The binder covers a two-part surface on its target, a bacterial lambda phage tail tube protein N-terminal domain-containing protein. Target residues Trp69, Val75, Leu114 and Met122 form a hydrophobic patch, while Asn80, Asp81 and Glu84 form a polar, acidic helix face. The binder meets them mainly through its first two helices.

Target sequence: MKGDKTKLLRGDGQDPEVFTEVAEIVEIGEITVSRESTSSKPTFDSADGYETVIPGAKKVEPFDLTLKWNSAAVVAGQLNDDFESDDLGNYQIHWPDALATKKQFSAFVTKVSLATPQTEDMTESFTFTVSGKITNVT

Starting binder, the initial working design: SREEFRAAFEAFLPYLERAMDRAERRGGKISENDRNFLFFVMPAMARMGEPEKAERIARLIRELIAAYDRGDPARGREIYARIREVAAQ

The two are predicted to dock like this:
Amino acid sequence: MKGDKTKLLRGDGQDPEVFTEVAEIVEIGEITVSRESTSSKPTFDSADGYETVIPGAKKVEPFDLTLKWNSAAVVAGQLNDDFESDDLGNYQIHWPDALATKKQFSAFVTKVSLATPQTEDMTESFTFTVSGKITNVT
Amino acid sequence: SREEFRAAFEAFLPYLERAMDRAERRGGKISENDRNFLFFVMPAMARMGEPEKAERIARLIRELIAAYDRGDPARGREIYARIREVAAQ
């Protein structure tokens, strides 16, 4: 069984941190990890004037989560608070797959979109701008 | 159900107060993010079994936002107290 009842959890920032479910995820936007390069001016090591490149830092590109509203997610407004916050948040995604896959990341919420699909289900979409990498939770 | 509405409203009130606090700290107006959320949540709460109460609260939220738009946070706070009273009925 794939993708049914995928959940978003939000950390409380404490030590030890407690993660609480805040929403069911309807759609996960494409998650891309990238690495830019930095070019340098040709030097003695570039006899024909070709640029050389130095690999840059790895990053997770910003990605979107579209959340289905249920009574808990609707009224708490926690991700809307995170959009207003200057503090980095901690989040987990839990898949209901056979391996109980869990991923964790730290991010700012940098965009909020409200949508009513053609059906009656209400959704809200958030863009997460990740700091660092996405890790596995055991 | 009436119990679901009450629980939802108790979770909602702290958000509304934070939105008002943000407005007062940041130039006096309820932010676009906060007002969009407030208008988005009211139809969902109406479906929890108290549609007339949710509609009354939605009208009061519009008045609250308008008070902050006019630069009258004291009136906004009065309306907040009225919202709490309506919800407690």
């Amino acid at each position: 069984m794939k993708g049914d009842k995928t959940k978003l959890l939000r950390g409380d920032g404490q030590d030890p941190e407690v993660f609480t479910e805040v929403a069911e995820i309807v759609e996960i936007g494409e998650i891309t990890v990238s690495r830019e390069s930095t070019s340098s001016k040709p030097t003695f090591d570039s006899a024909d004037g070709y640029e050389t490149v130095i690999p840059g830092a790895k990053k997770v590109e910003p990605f979107d989560l579209t959340l289905k509203w249920n009574s808990a997610a609707v009224v708490a407004g926690q991700l809307n608070d995170d959009f207003e916050s200057d503090d980095l948040g901690n989040y987990q995604i839990h898949w209901p797959d056979a391996l109980a896959t869990k991923k964790q990341f730290s991010a700012f919420v940098t965009k909020v979109s409200l949508a009513t699909p053609q059906t009656e289900d209400m959704t809200e979409s958030f863009t997460f701008t990740v700091s660092g990498k996405i890790t596995n939770v055991t | 159900s009436r119990e679901e509405f009450r629980a939802a409203f108790e979770a909602f009130l702290p958000y509304l107060e934070r939105a008002m606090d943000r407005a007062e700290r940041r130039g006096g107006k309820i932010s676009e993010n906060d007002r969009n959320f407030l208008f988005f949540v009211m139809p969902a709460m109406a479906r929890m079994g108290e549609p007339e109460k949710a509609e009354r609260i939605a009208r009061l939220i519009r008045e609250l936002i308008a008070a902050y738009d006019r630069g009258d946070p004291a009136r906004g706070r009065e309306i907040y107290a009225r919202i709490r009273e309506v919800a407690a009925q």

All structures here are computer models, and all effects on binding are predicted from them rather than measured.

## Variant 1: D34S and M45F

In binder helix 2, Asp34 lies near the like-charged target Glu84, and Met45 grazes target Val75. Comparing D34S plus M45F with the working design, the predicted advantage goes to the working design. The variant cannot be placed reliably, so contacts do not explain why removing an apparent repulsion fails to help.

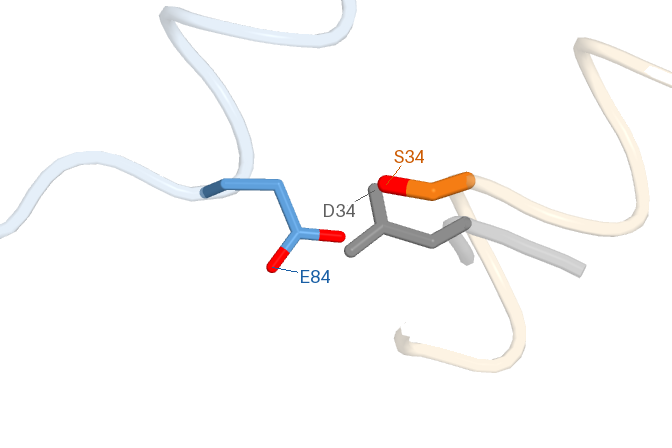
D34S beside target Glu84, with the old side chain gray, the new one orange and target residues blue. Only one of the repeated predictions is pictured each time, with dashes for its possible hydrogen bonds; a bond that most other predictions lack is treated as absent in the text.

## Variant 2: V41L

Binder Val41, in helix 2, rests against target Val75. After V41L, the binder is predicted to bind more loosely. No dependable pose emerges, but leucine may be too long for the space valine fills.

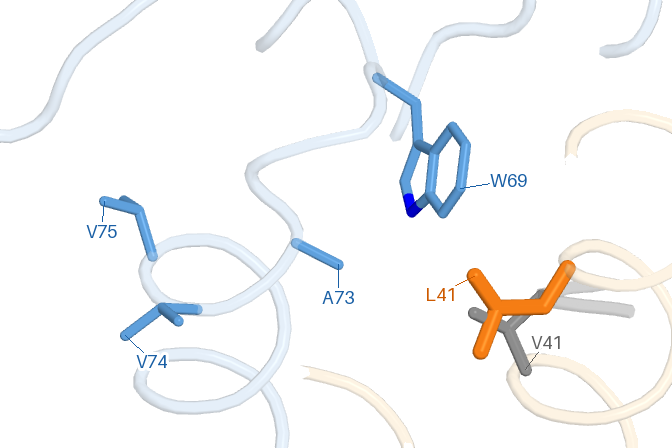
V41L with target Trp69, Ala73, Val74 and Val75.

## Variant 3: F12W and M45F

Binder Phe12, in helix 1, and Met45 both skim target Val75. If F12W and M45F are applied, binding is expected to stay flat. Trp12 now packs against that valine, while Phe45 remains marginal. Tolerance of M45F here suggests, without proving, that D34S caused the loss in variant 1.

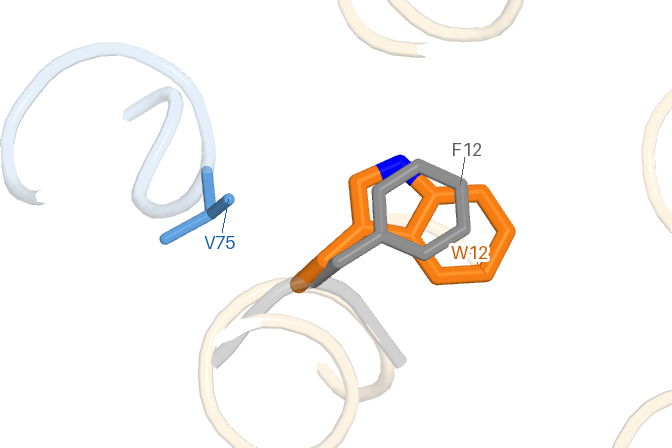
F12W with target Val75.

## Variant 4: F37L and F40W

In binder helix 2, Phe37 contacts target Trp69, Gly77 and Asn80, and Phe40 covers target Trp69, Leu114 and Met122. Against F37L plus F40W, the working design has the predicted advantage. The variant's placement is uncertain. Shrinking one side chain while enlarging the other may spoil the fit, though neither edit can be singled out.

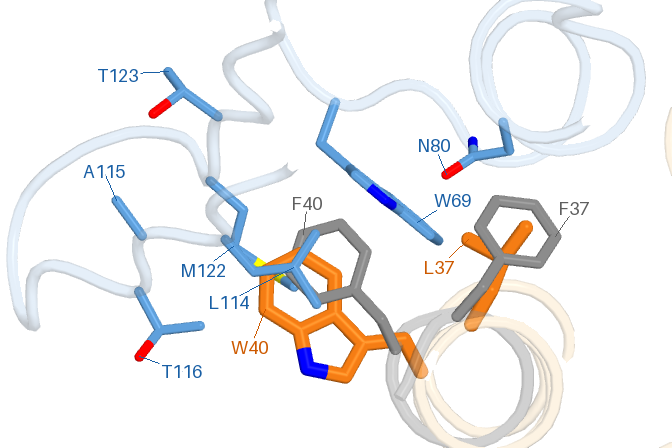
F37L and F40W with target Trp69, Asn80, Leu114 and Met122.

## Variant 5: F37N

This edit replaces the binder ring lying against target Trp69, Gly77 and Asn80 with a small amide. After F37N, the binder is predicted to bind as before. Asn37 hydrogen-bonds to target Asn80, perhaps offsetting the lost packing. Binder Tyr15 loses contact with target Asn80 and Asp81, and binder Asn33 trades its hydrogen bond to target Glu84 for contact with target Val112.

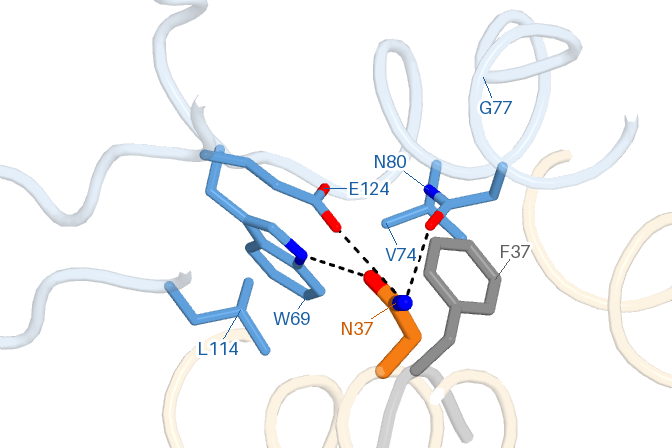
F37N with target Trp69, Gly77 and Asn80.

## Variant 6: F40L

Binder Phe40 sits on target Trp69, Leu114 and Met122. With F40L applied, computed binding stays level. Leucine keeps the same partners, and binder Tyr15 gains contact with target Ala76. Hydrophobic packing at position 40 apparently does not require a ring.

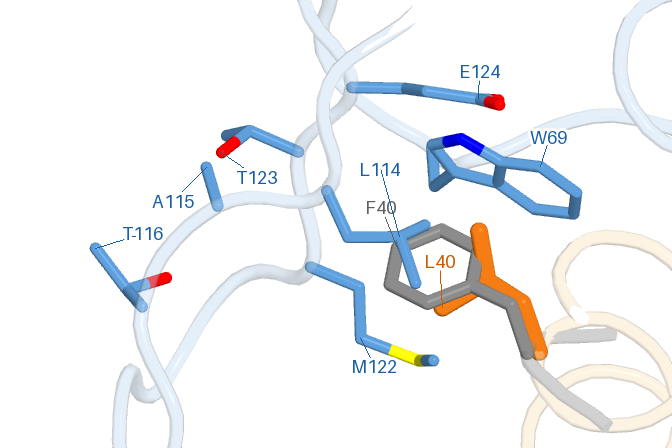
F40L with target Trp69, Leu114 and Met122.

## Variant 7: R22K

Binder Arg22, in helix 1, forms a salt bridge with target Asp81 and leans on target Glu84. Between R22K and the working design, the prediction strongly favors the working design. No reliable complex is obtained. Since lysine keeps the charge, arginine's reach and broad hydrogen-bonding guanidinium group probably matter.

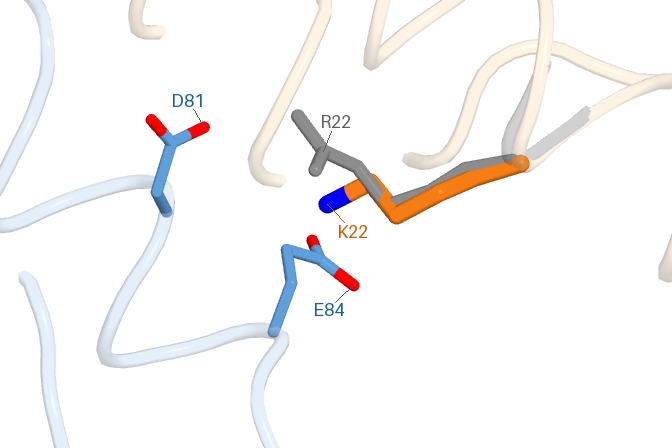
R22K laid onto the earlier design's pose, with target Asp81 and Glu84.

## Variant 8: D34P and F40M

Binder Asp34 neighbors target Glu84, and binder Phe40 covers the hydrophobic patch. After D34P and F40M, the binder is expected to bind far more loosely. Its pose is unresolved. Proline could distort helix 2 by removing a backbone hydrogen bond, although the flexible methionine may also contribute.

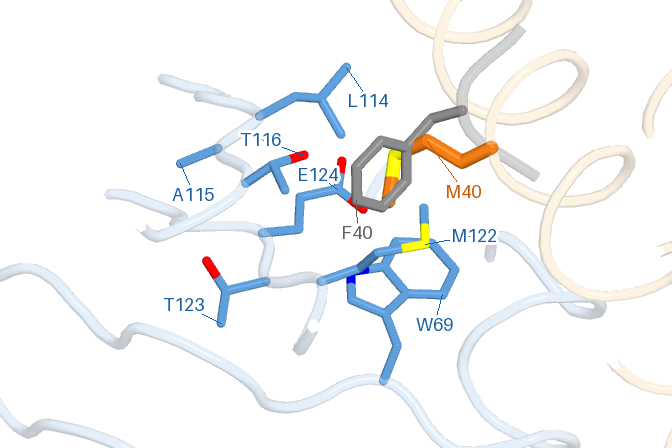
F40M laid onto the earlier design's pose, with target Trp69, Leu114 and Met122.

## Variant 9: R22E

This edit reverses the charge of binder Arg22, the partner of target Asp81 and Glu84. If R22E is applied, predicted binding falls steeply. There is no trustworthy pose, but glutamate would presumably replace the salt bridge with repulsion.

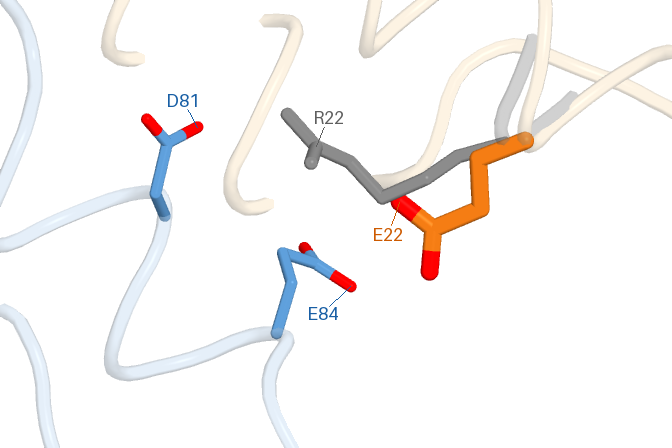
R22E laid onto the earlier design's pose, with target Asp81 and Glu84.

## Variant 10: F12Y

The edit adds a hydroxyl to binder Phe12, which only brushes target Val75. F12Y versus the working design is a predicted tie. Tyr12 makes no consistent target contact, suggesting a peripheral position.

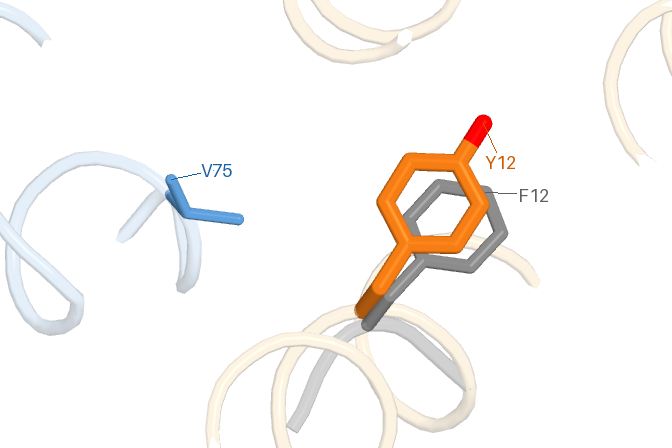
F12Y with target Val75.

## Variant 11: R18A

Binder Arg18, in helix 1, lies against target Asp81 and forms a salt bridge with it. After R18A, modelled binding is much weaker. The variant finds no settled pose, plausibly because alanine has neither the charge nor the length to engage that aspartate.

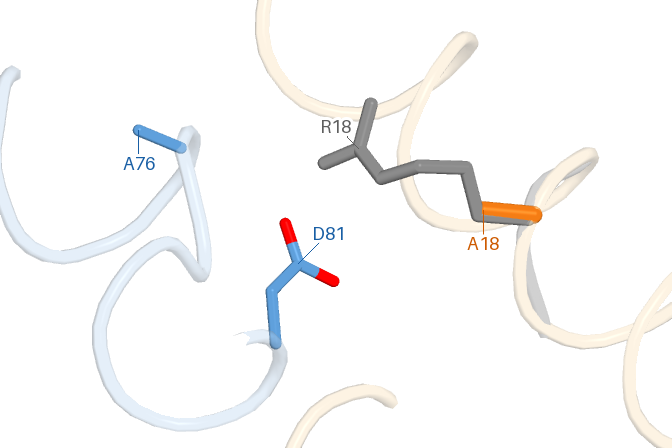
R18A laid onto the earlier design's pose, with target Ala76 and Asp81.

## Variant 12: A8Q

Binder Ala8, in helix 1, scarcely reaches target Val75. Applying A8Q leaves expected binding about the same. Gln8 touches target Ala72, an edge contact that seems to add little. The starting binder remains the working design.

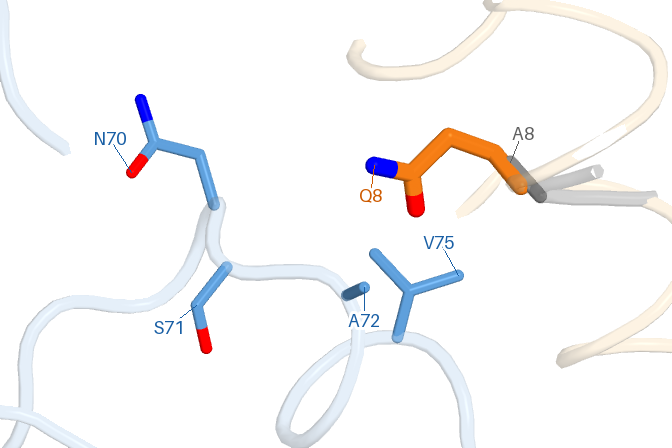
A8Q with target Asn70, Ser71, Ala72 and Val75.

## Variant 13: A44Y

Binder Ala44, in helix 2, makes only glancing contact with target Met122. Comparing A44Y with the working design, a large predicted advantage goes to the variant. Tyr44 packs against target Trp69, Val75 and Met122 and hydrogen-bonds to the backbone of target Ser71, while binder Tyr15 gains contact with target Ala76. The ring probably buries hydrophobic surface that alanine leaves open, with the hydroxyl anchoring its tip. A44Y is carried forward.

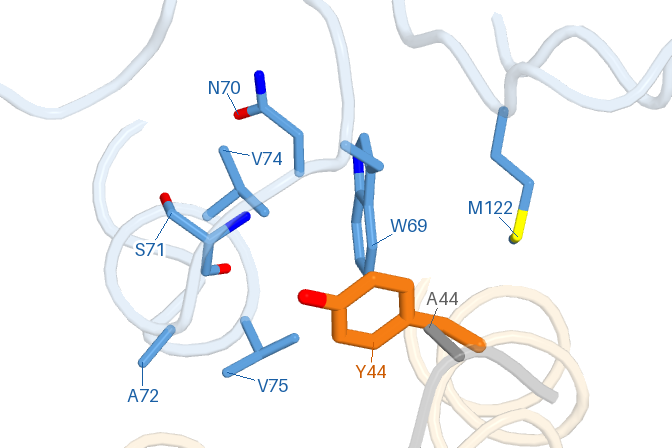
A44Y with target Trp69, Ser71, Val75 and Met122.

## Variant 14: R22K and F40M

Binder Arg22 still engages target Asp81 and Glu84, while binder Phe40 now touches target Ala115, Thr116 and Thr123 besides its earlier partners. After R22K and F40M, the binder is predicted to bind far more loosely. No convincing pose is found. R22K alone is already costly and could explain the loss, leaving the effect of F40M unknown.

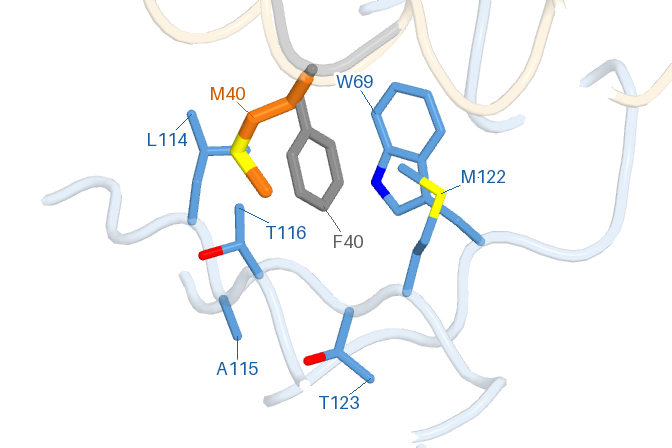
F40M laid onto the earlier design's pose, with target Trp69, Leu114 and Met122.

## Variant 15: P43Y and A74E

Binder Pro43, in helix 2, grazes target Met122, and binder Ala74, in helix 4, has no persistent target contact. If P43Y and A74E are applied, predicted binding goes up. Tyr43 packs against target Met122, binder Ala11 gains contact with target Ala76, and Glu74 finds no steady target partner. Added packing and removal of a helical proline are plausible causes, but the edits are not tested separately. Both join the working design.

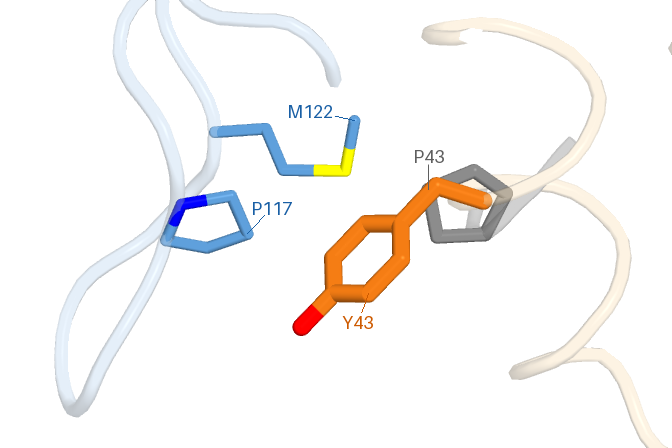
P43Y with target Pro117 and Met122.

## Variant 16: Y15N

Binder Tyr15, in helix 1, spans target Ala76, Gly77, Asn80 and Asp81. Against Y15N, the working design holds a large computed advantage. Asn15 makes only a hydrogen bond to target Asp81, and binder Asn33 loses its bond to the backbone of target Asn80. The new polar contact apparently cannot replace the ring's broad packing.

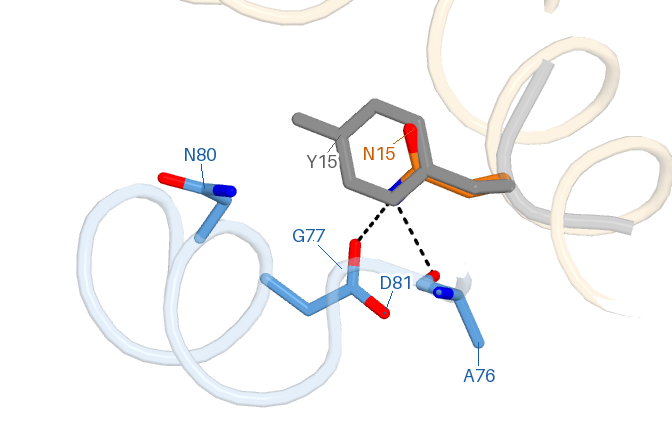
Y15N with target Ala76, Gly77, Asn80 and Asp81.

## Variant 17: F37H

Binder Phe37 now lies against target Trp69, Val75, Gly77 and Asn80. After F37H, the binder is predicted to bind tighter. His37 keeps those contacts and hydrogen-bonds to target Asn80 and the backbone of target Val75. Binder Ala11, Asn36 and Tyr44 gain contacts with target Val75, Leu114 and Asn70, respectively, while binder Phe40 loses target Ala115. Histidine seems to combine phenylalanine's packing with asparagine's hydrogen bonding. F37H is kept.

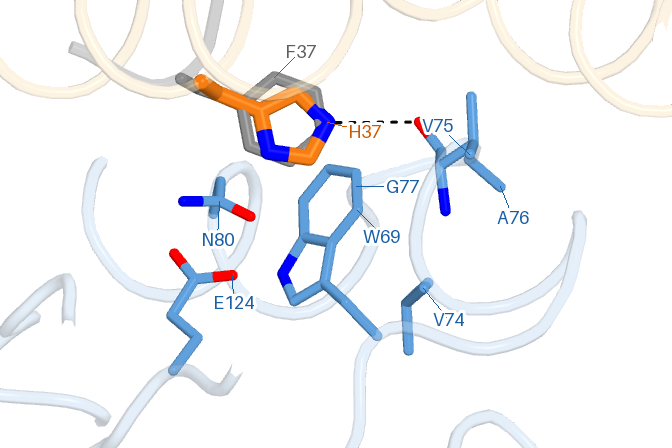
F37H with target Trp69, Val75, Gly77 and Asn80.

## What the predictions favor

The best design carries F37H, P43Y, A44Y and A74E. Its interface is modelled with confidence, and it is predicted to bind far better than the starting binder.

Final sequence: SREEFRAAFEAFLPYLERAMDRAERRGGKISENDRNHLFFVMYYMARMGEPEKAERIARLIRELIAAYDRGDPERGREIYARIREVAAQ

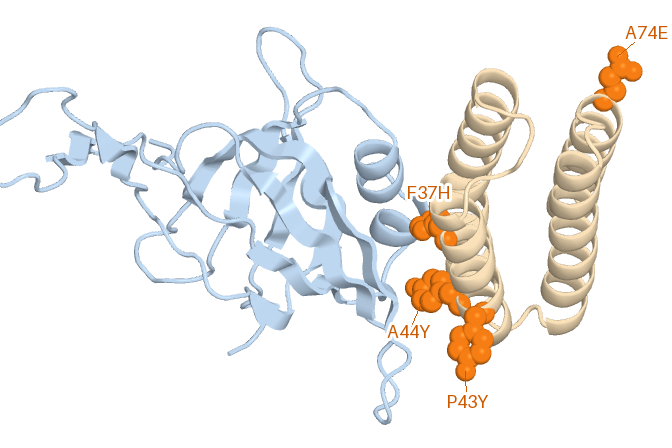
The final complex, with the target pale blue, the binder pale orange and side chains that differ from the start as orange spheres.

Opposite the target's acidic helix, the predictions favor arginines at binder positions 18 and 22 and a broad ring at 15. Binder Arg26, Ser31 and Asn33 add polar contacts to target Glu84, although no variant tests them. Over the hydrophobic patch, the predictions favor tyrosine at 44 and probably 43, phenylalanine or leucine at 40, and compact valine at 41. Between these regions, position 37 does best with histidine, a ring that also hydrogen-bonds. Binder positions 8 and 12 appear to offer little. The predictions argue against replacing Arg18 or Arg22, shrinking Tyr15 or lengthening Val41 and, less certainly, against serine or proline in place of Asp34.